Designing a minibinder for an Escherichia coli adhesin regulator

The target is an E. coli protein of the adhesin biosynthesis transcription regulatory family, possibly a single domain of it. Its site combines a phenylalanine-rich strand, the loop that follows, and an arginine-rich helical surface. All structures and outcomes here are computed from predicted interfaces rather than measured.

Target sequence: MDPQEDFFFFGKSKPYSPVPGSMRDIHFSLLIEISSLHSEKVIMALRGFLVDGYTRKEVCERYSVSPGYFSMALRKLRRTEQAVLQLIPYYVRNREYGSGNLNA

Starting binder, 94 residues: MPIIIEAELSENQIRIIKSILKKYKLKGVEIEKKKEGNKYYLVVTLESVENLEKLIKLLDKIEEEEELSEEEQTAMDDLMQILEEALDEIKAQQ

Here is the predicted structure of the unmutated complex.
Amino acid sequence: MDPQEDFFFFGKSKPYSPVPGSMRDIHFSLLIEISSLHSEKVIMALRGFLVDGYTRKEVCERYSVSPGYFSMALRKLRRTEQAVLQLIPYYVRNREYGSGNLNA
Amino acid sequence: MPIIIEAELSENQIRIIKSILKKYKLKGVEIEKKKEGNKYYLVVTLESVENLEKLIKLLDKIEEEEELSEEEQTAMDDLMQILEEALDEIKAQQ
Repeated sequence: MDPQEDFFFFGKSKPYSPVPGSMRDIHFSLLIEISSLHSEKVIMALRGFLVDGYTRKEVCERYSVSPGYFSMALRKLRRTEQAVLQLIPYYVRNREYGSGNLNA
Repeated sequence: MPIIIEAELSENQIRIIKSILKKYKLKGVEIEKKKEGNKYYLVVTLESVENLEKLIKLLDKIEEEEELSEEEQTAMDDLMQILEEALDEIKAQQ
């Protein structure tokens, strides 16, 4: 009998939303390369938003991407980034340089 | 095991989320607004991890199939991030 099976509780601060133009182009290109995203139209829309600083509405209209599909693609790219961040300790494991933020 | 997720969101985002999800008959999921001082919280209560996974899949389907306004899409993105983070934390405890 497990006495700690009452419930899971999660308190979450407000999610961070991406700021238009907040990502450098090389950073974006690397994330796309390792992501599951293949649609050229949605990739151009994401670049317009994250790198070039256009609004979500502007890029969806410009590249003919539905707002819902854009949101799904952005979420997939953010999940790719999270996976990369989780991999970092495995590439610097024999040095402590830069590990403090990832090992908290 | 039941799951309770409390996430700080704007009152407007909480209203939008509740409005979108009211169109669907959710099983094992309760969604409420909580005010504490000058802050507002979305409170999601789920009966199980399976219900959390089903809710995430439903939200994916909504974003894929529904024509959502810019405000609605932003609120749904924030909700999805909150739910996915909670699911990741549950799986990390296994």

The binder's first strand pairs with the target's strand around Phe8 and Phe10, while its second and third helices face the target's helices. Each variant is built on, and compared with, the best design so far, called the reference. Substitutions are always in the binder.

1. Binder Gln73, in the third helix, rests against target Pro67. Would Q73M make a stronger or a weaker candidate? Much stronger, the prediction says, and it becomes the reference. Methionine lies against target Arg56, and binder Glu64 gains hydrogen bonds to target Ser66 and Gly68. A flexible, nonpolar side chain probably suits the arginine's hydrocarbon stem.

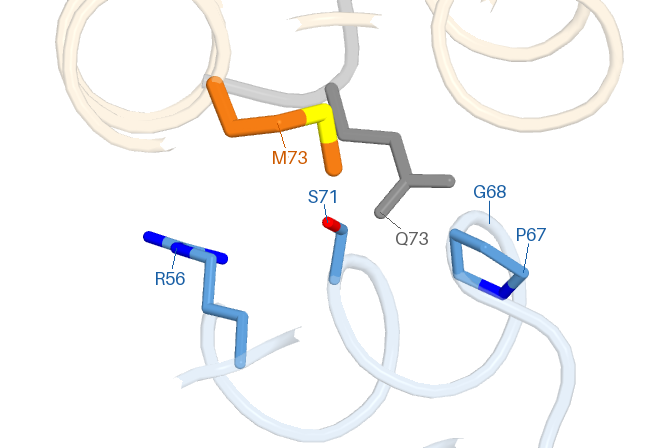
Q73M near target Arg56 and Pro67, with the old side chain gray, the new one orange and target residues blue. In every panel, a dashed line is a polar contact in that particular model; the text counts only contacts that most of the models share.

2. Binder Glu84, in the same helix, forms salt bridges with target Arg75 and Arg79. Does E84W leave the target more firmly bound? No, far less firmly in the model, which finds no reliable placement for the binder. Tryptophan removes a complementary charge, and its bulk may fit poorly.

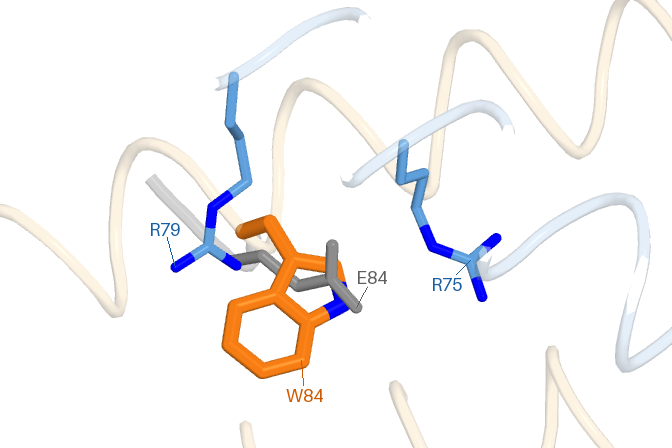
E84W beside target Arg75 and Arg79.

3. Binder Glu8, in the first strand, pairs its backbone with target Lys12 and touches Ser13 and Lys14. Does binding survive E8R intact? No, it is predicted to weaken sharply, and the binding arrangement becomes uncertain. Repulsion between arginine and the target's lysines is a likely cause.

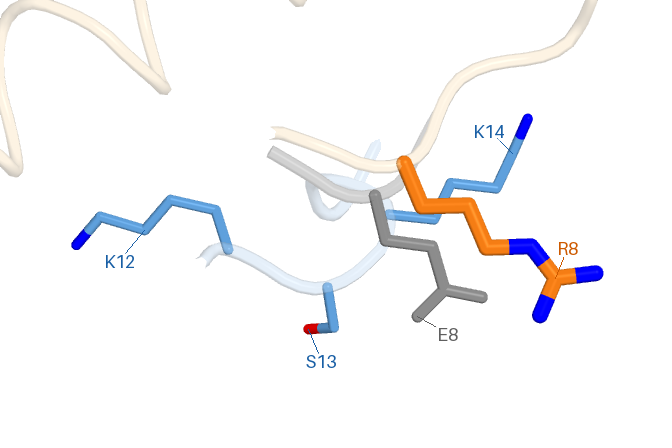
E8R beside target Lys12, Ser13 and Lys14.

4. Binder Ile4 contacts target Phe7 and Phe9, loop residue Leu9 meets target Pro15, and helical Gln81 meets target Arg78. Is I4F+L9V+Q81E a stronger or a weaker candidate? Weaker, by prediction. Phe4 keeps the strand pairing but loses target Phe9, and Val9 only grazes Pro15. Glu81 gains salt bridges to target Lys12 and Arg78. Looser nonpolar packing may outweigh them, though the effects cannot be separated here.

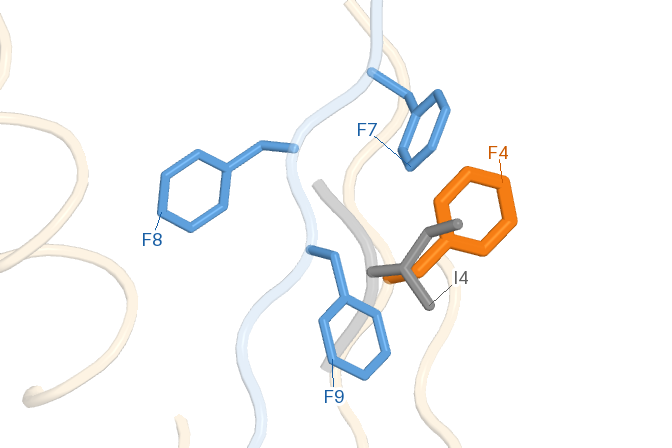
I4F beside target Phe7, Phe8 and Phe9.

5. Binder Gln81 lies against target Arg78. Does Q81E alone hold the target more firmly? No, the computed hold is looser. Glutamate bridges to Arg78, but contacts with target Asp6, Phe10 and Lys12 slip elsewhere. A new charge pair evidently guarantees no gain, and this substitution may explain some of the previous loss.

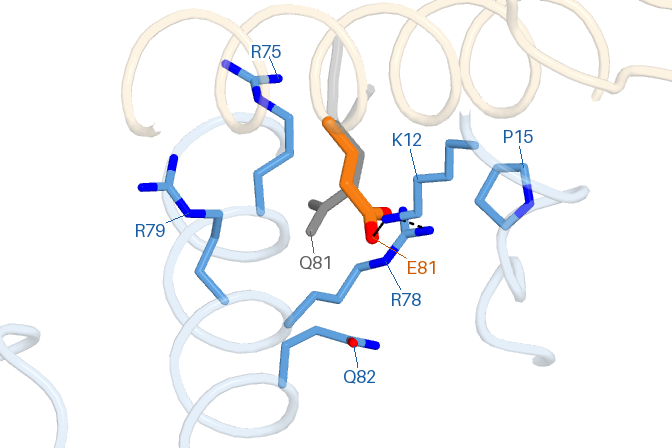
Q81E among target Lys12, Arg75, Arg78 and Arg79.

6. Binder Glu63, in the second helix, forms a salt bridge with target Arg75. Does binding survive E63Q? Yes, it is predicted to improve, and this variant becomes the reference. Glutamine hydrogen-bonds to Arg75, and its backbone to that of target Gly68. With the binder's Asp60, Asp77 and Glu84 also around Arg75, a neutral amide may ease crowding of negative charge.

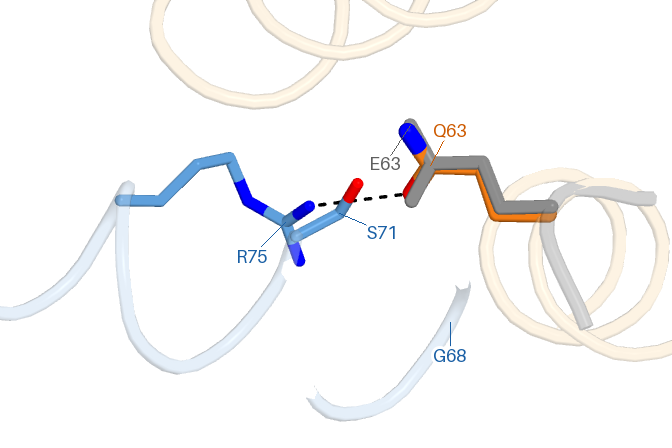
E63Q near target Gly68, Ser71 and Arg75.

7. In the third helix, binder Asp77 bonds to target Arg56, Ser71 and Arg75, Gln81 meets Arg78 and Gln82, and Glu89 meets Phe10 and Lys12. Would D77S+Q81L+E89Q be stronger or weaker? Much weaker, the model suggests. Ser77 scarcely reaches Ser71, Leu81 moves onto Arg75, and Gln89 keeps Phe10 but loses its salt bridge. Stripping several polar links at once probably causes the drop.

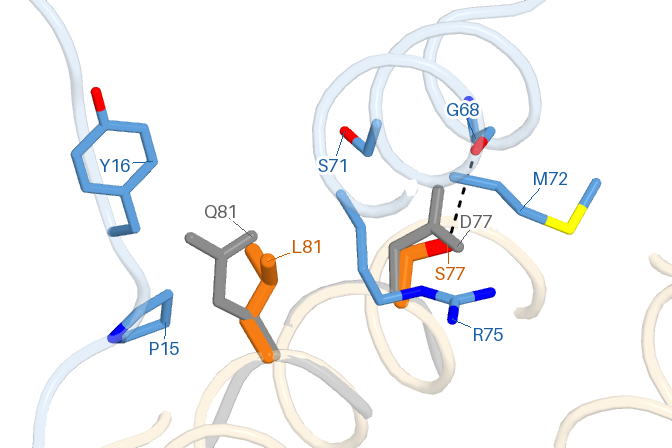
D77S and Q81L near target Pro15, Ser71 and Arg75, with the old binder overlaid on the new pose.

8. Binder Glu70, early in the third helix, meets target Arg56 through packing, a salt bridge and a hydrogen bond to its backbone. Does E70D tighten the hold? No, the predicted hold is about equal, and the reference stays. The shorter aspartate loses only the salt bridge, which therefore seems dispensable.

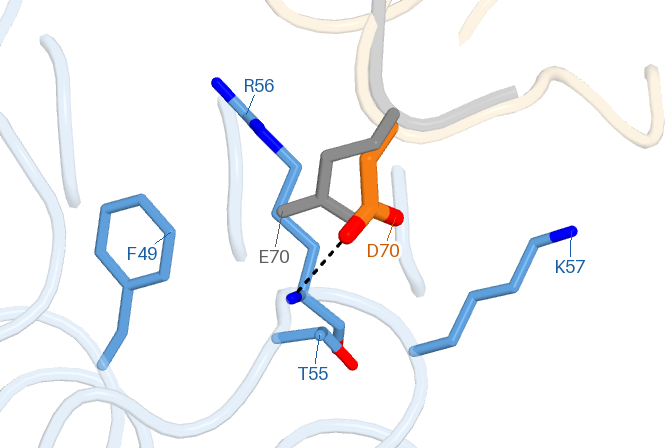
E70D beside target Thr55, Arg56 and Lys57.

9. Binder Glu70 engages target Arg56, Ile82 touches Lys12 and Pro15, and Glu89 meets Phe10 and Lys12. Does binding withstand E70P+I82M+E89K? No, predicted binding falls steeply. Pro70 has no lasting contact, Met82 lies on target Ser13 and Pro15, and Lys89 retains only Phe10. Losing two acids that face basic residues is a plausible cause, though neither is isolated.

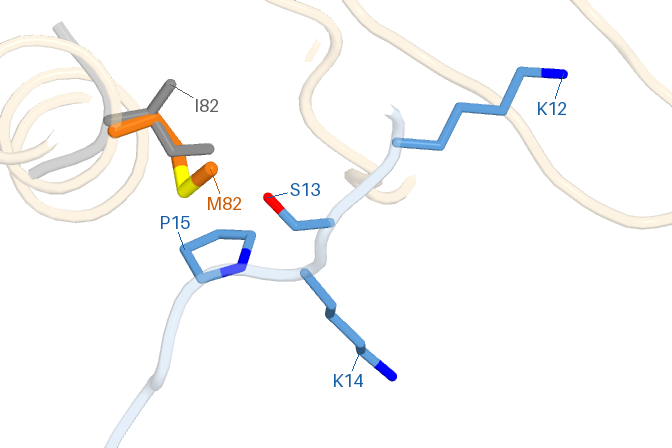
I82M beside target Lys12, Ser13, Lys14 and Pro15.

10. Binder Met73 sits against target Arg56 and Pro67. Is M73Q stronger or weaker? Far weaker, as modelled. Glutamine trades both contacts for a hydrogen bond to target Ser71. This mirrors the first variant and supports a preference for nonpolar packing here.

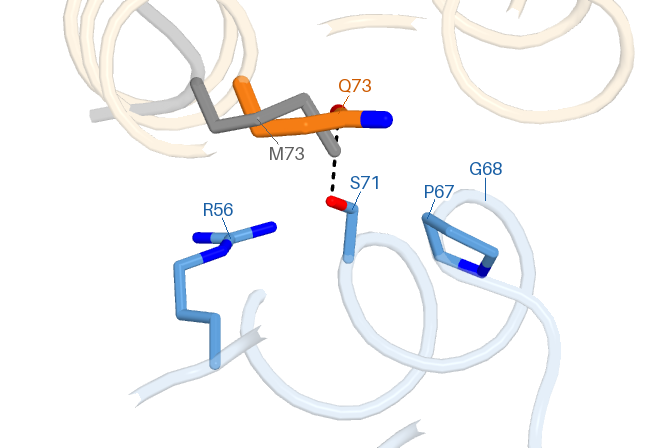
M73Q near target Arg56, Pro67 and Ser71.

11. The binder's terminal Met1 touches target Phe7 and Phe8, Glu70 engages Arg56, and Ile82 touches Lys12 and Pro15. Does M1P+E70D+I82V bind more firmly? Yes, according to the prediction, and all three enter the reference. Pro1 meets target Asp6 and Phe8, Asp70 bonds to the backbones of Arg56 and Lys57, and Val82 meets Ser13 and Pro15. E70D alone makes little difference, so the gain probably needs one or both of the others.

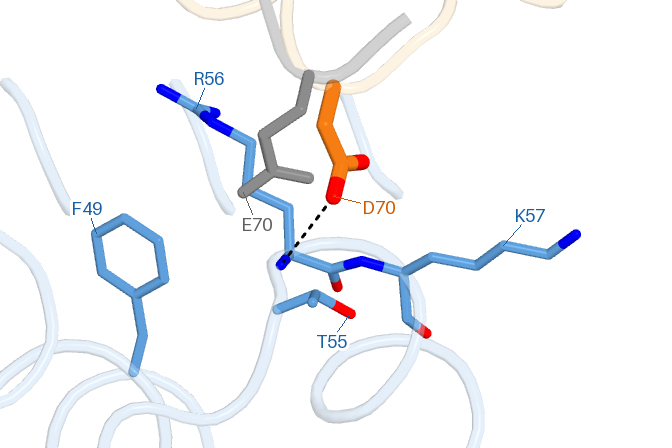
E70D beside target Thr55, Arg56 and Lys57.

12. Binder Glu8 now meets target Ser13 and Lys14, Glu64 brushes Ser66, Gly68 and Tyr69, and Asp88 bridges to Arg79. Does binding survive E8R+E64L+D88E? No, it is expected to weaken greatly. Leu64 gains packing on target Tyr69 and Met72, but Glu88 loses the salt bridge and Arg8 sits close to the like-charged Lys14. That repulsion fits the result for E8R alone.

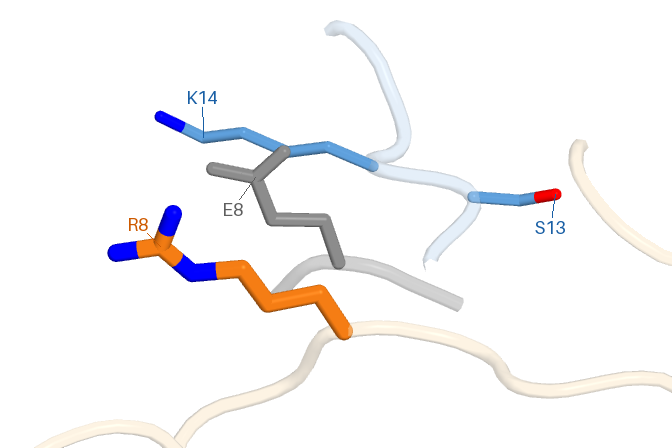
E8R beside target Ser13 and Lys14.

13. Binder Pro1 touches target Asp6 and Phe8, while Ala7 grazes Ser13 and Gln93 grazes Phe8. Would P1L+A7D+Q93E be stronger or weaker? Much weaker, the computation indicates. Leu1 keeps only Phe8, neither new acid makes much contact, and binder Glu6 loses links to the target's loop. Aspartate, a poor strand former, may disturb the pairing, but no substitution is isolated.

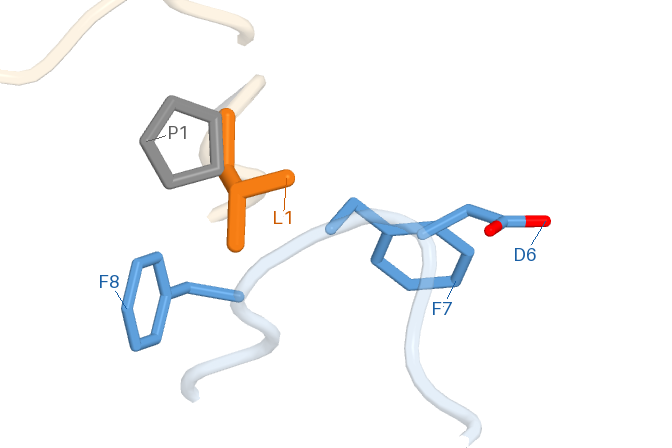
P1L beside target Asp6, Phe7 and Phe8.

14. Binder Ile31, in the second strand, has no persistent target contact. Does I31L firm up binding? No, predicted binding is about the same, and the reference stands. Leucine also stays clear of the target, as expected of a conservative swap away from the interface.

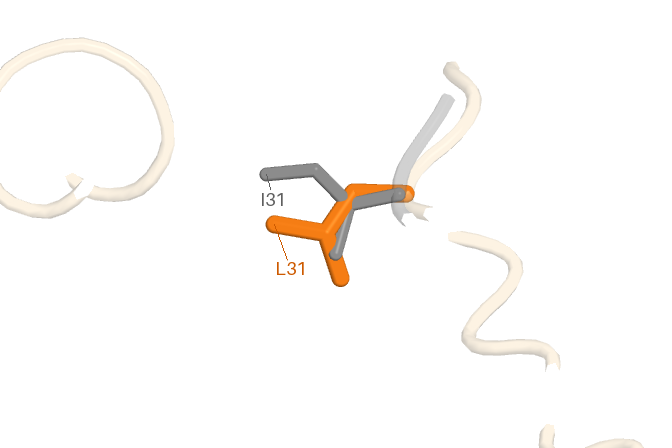
I31L, with no target residue near enough to draw.

15. Binder Asp77 links target Arg56, Ser71 and Arg75, Glu89 rests on Phe10, and Ile90 on Phe8 and Phe10. Does binding survive D77S+E89R+I90T? No, it is predicted to be far weaker. The binder sits differently, with Ser77 against target Gly68 and Tyr69, and Arg89 and Thr90 out of steady contact. Weakening both the charged and the aromatic patch probably unseats it.

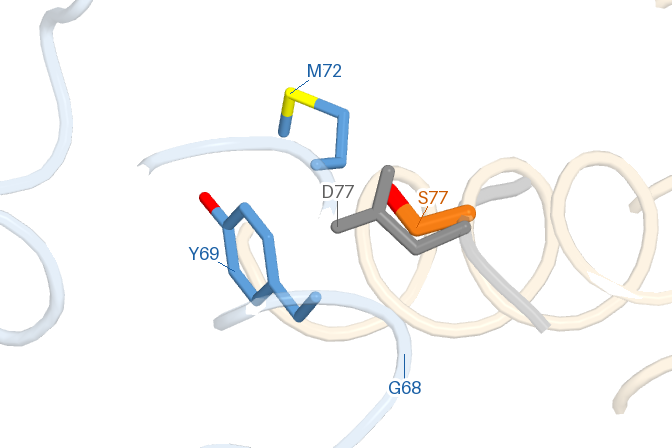
D77S near target Gly68, Tyr69 and Met72, with the old binder overlaid on the new pose.

16. Binder Gln93, at the end of the third helix, only skims target Phe8. Is Q93M stronger or weaker? Neither; it looks equivalent in the model and is not kept. Methionine does settle against Phe8, but this peripheral contact apparently adds little.

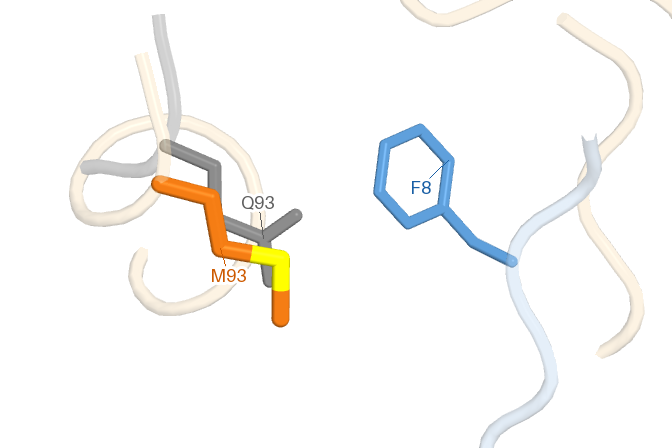
Q93M beside target Phe8.

17. Binder Asp70 lies against target Arg56 and hydrogen-bonds to the backbones of Arg56 and Lys57. Does D70N hold the target more firmly? No, less firmly, by prediction. Asparagine keeps only the bond to Lys57. Since glutamate and aspartate both serve here, negative charge probably helps engage this backbone.

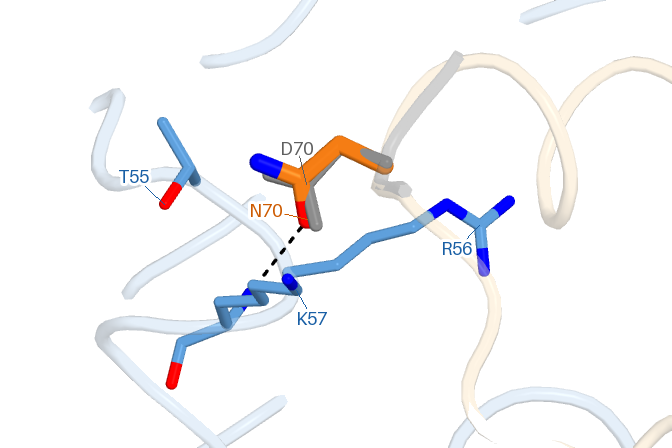
D70N beside target Thr55, Arg56 and Lys57.

18. Binder Ile4 pairs with the target's strand and touches Phe9, Glu84 bridges to Arg75, and Glu89 rests on Phe10. Does binding withstand I4T+E84R+E89S? No, modelled binding drops sharply. Thr4 and Ser89 keep those contacts, but Arg84 hardly reaches target Arg75, which also loses binder Asp60 and Gln63. The charge reversal is the likeliest cause, consistent with E84W, though it is not tested alone.

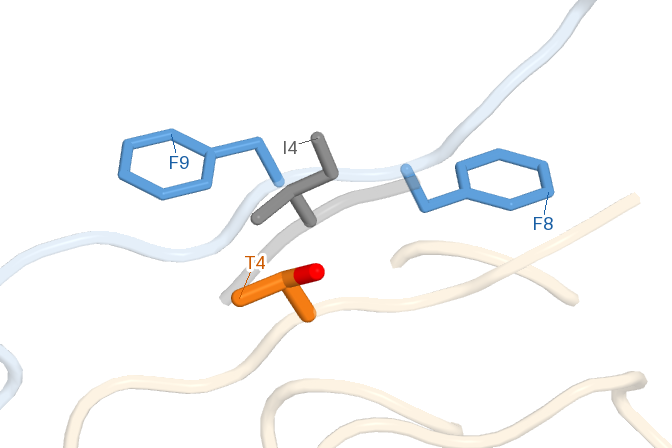
I4T beside target Phe8 and Phe9.

19. Binder Asp60, in the second helix, forms a salt bridge with target Arg75. Is D60G stronger or weaker? Neither, the prediction suggests, and the reference stays. Glycine gives up the contact, but Arg75's other partners probably suffice.

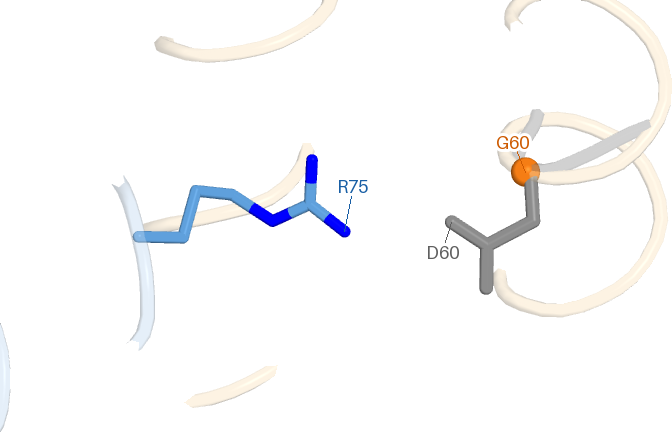
D60G near target Arg75.

The best design overall is variant 11, which carries M1P+E63Q+E70D+Q73M+I82V. It is predicted to bind far better than the starting design, with a confidently modelled interface.

Final sequence: PPIIIEAELSENQIRIIKSILKKYKLKGVEIEKKKEGNKYYLVVTLESVENLEKLIKLLDKIQEEEELSDEEMTAMDDLMQVLEEALDEIKAQQ

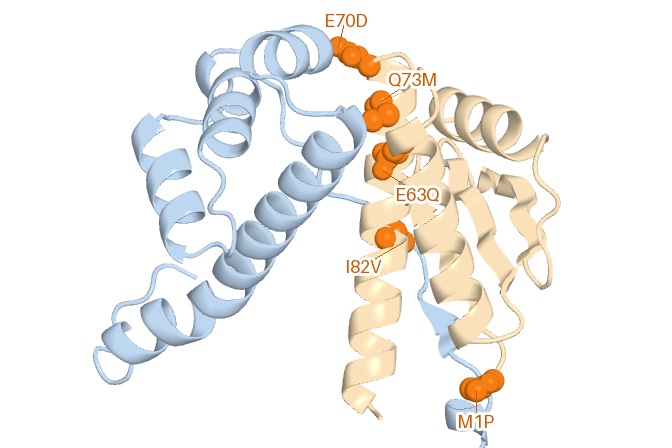
The final complex, with the target pale blue, the binder pale orange and side chains that differ from the start as orange spheres.

The predictions favor a binder that pairs its first strand with the target's strand and covers target Phe8 and Phe10 with nonpolar side chains such as Ile3, Ile5 and Ile90. Binder Leu9 and Val82 cover target Pro15. Against the target's helices, they favor methionine at binder position 73, an acid at 70, and neutral glutamine at 63 and 81. Binder Glu84 appears important opposite target Arg75, as does Asp77 between Arg56 and Arg75, although the latter is only replaced in combinations. Binder positions 31, 60 and 93 tolerate the substitutions tried.

The predictions argue against arginine at binder position 8, bulky or positive residues at 84, and glutamine at 73. They also discourage adding acids merely because the site is basic: a well-placed neutral group can do better than another salt bridge.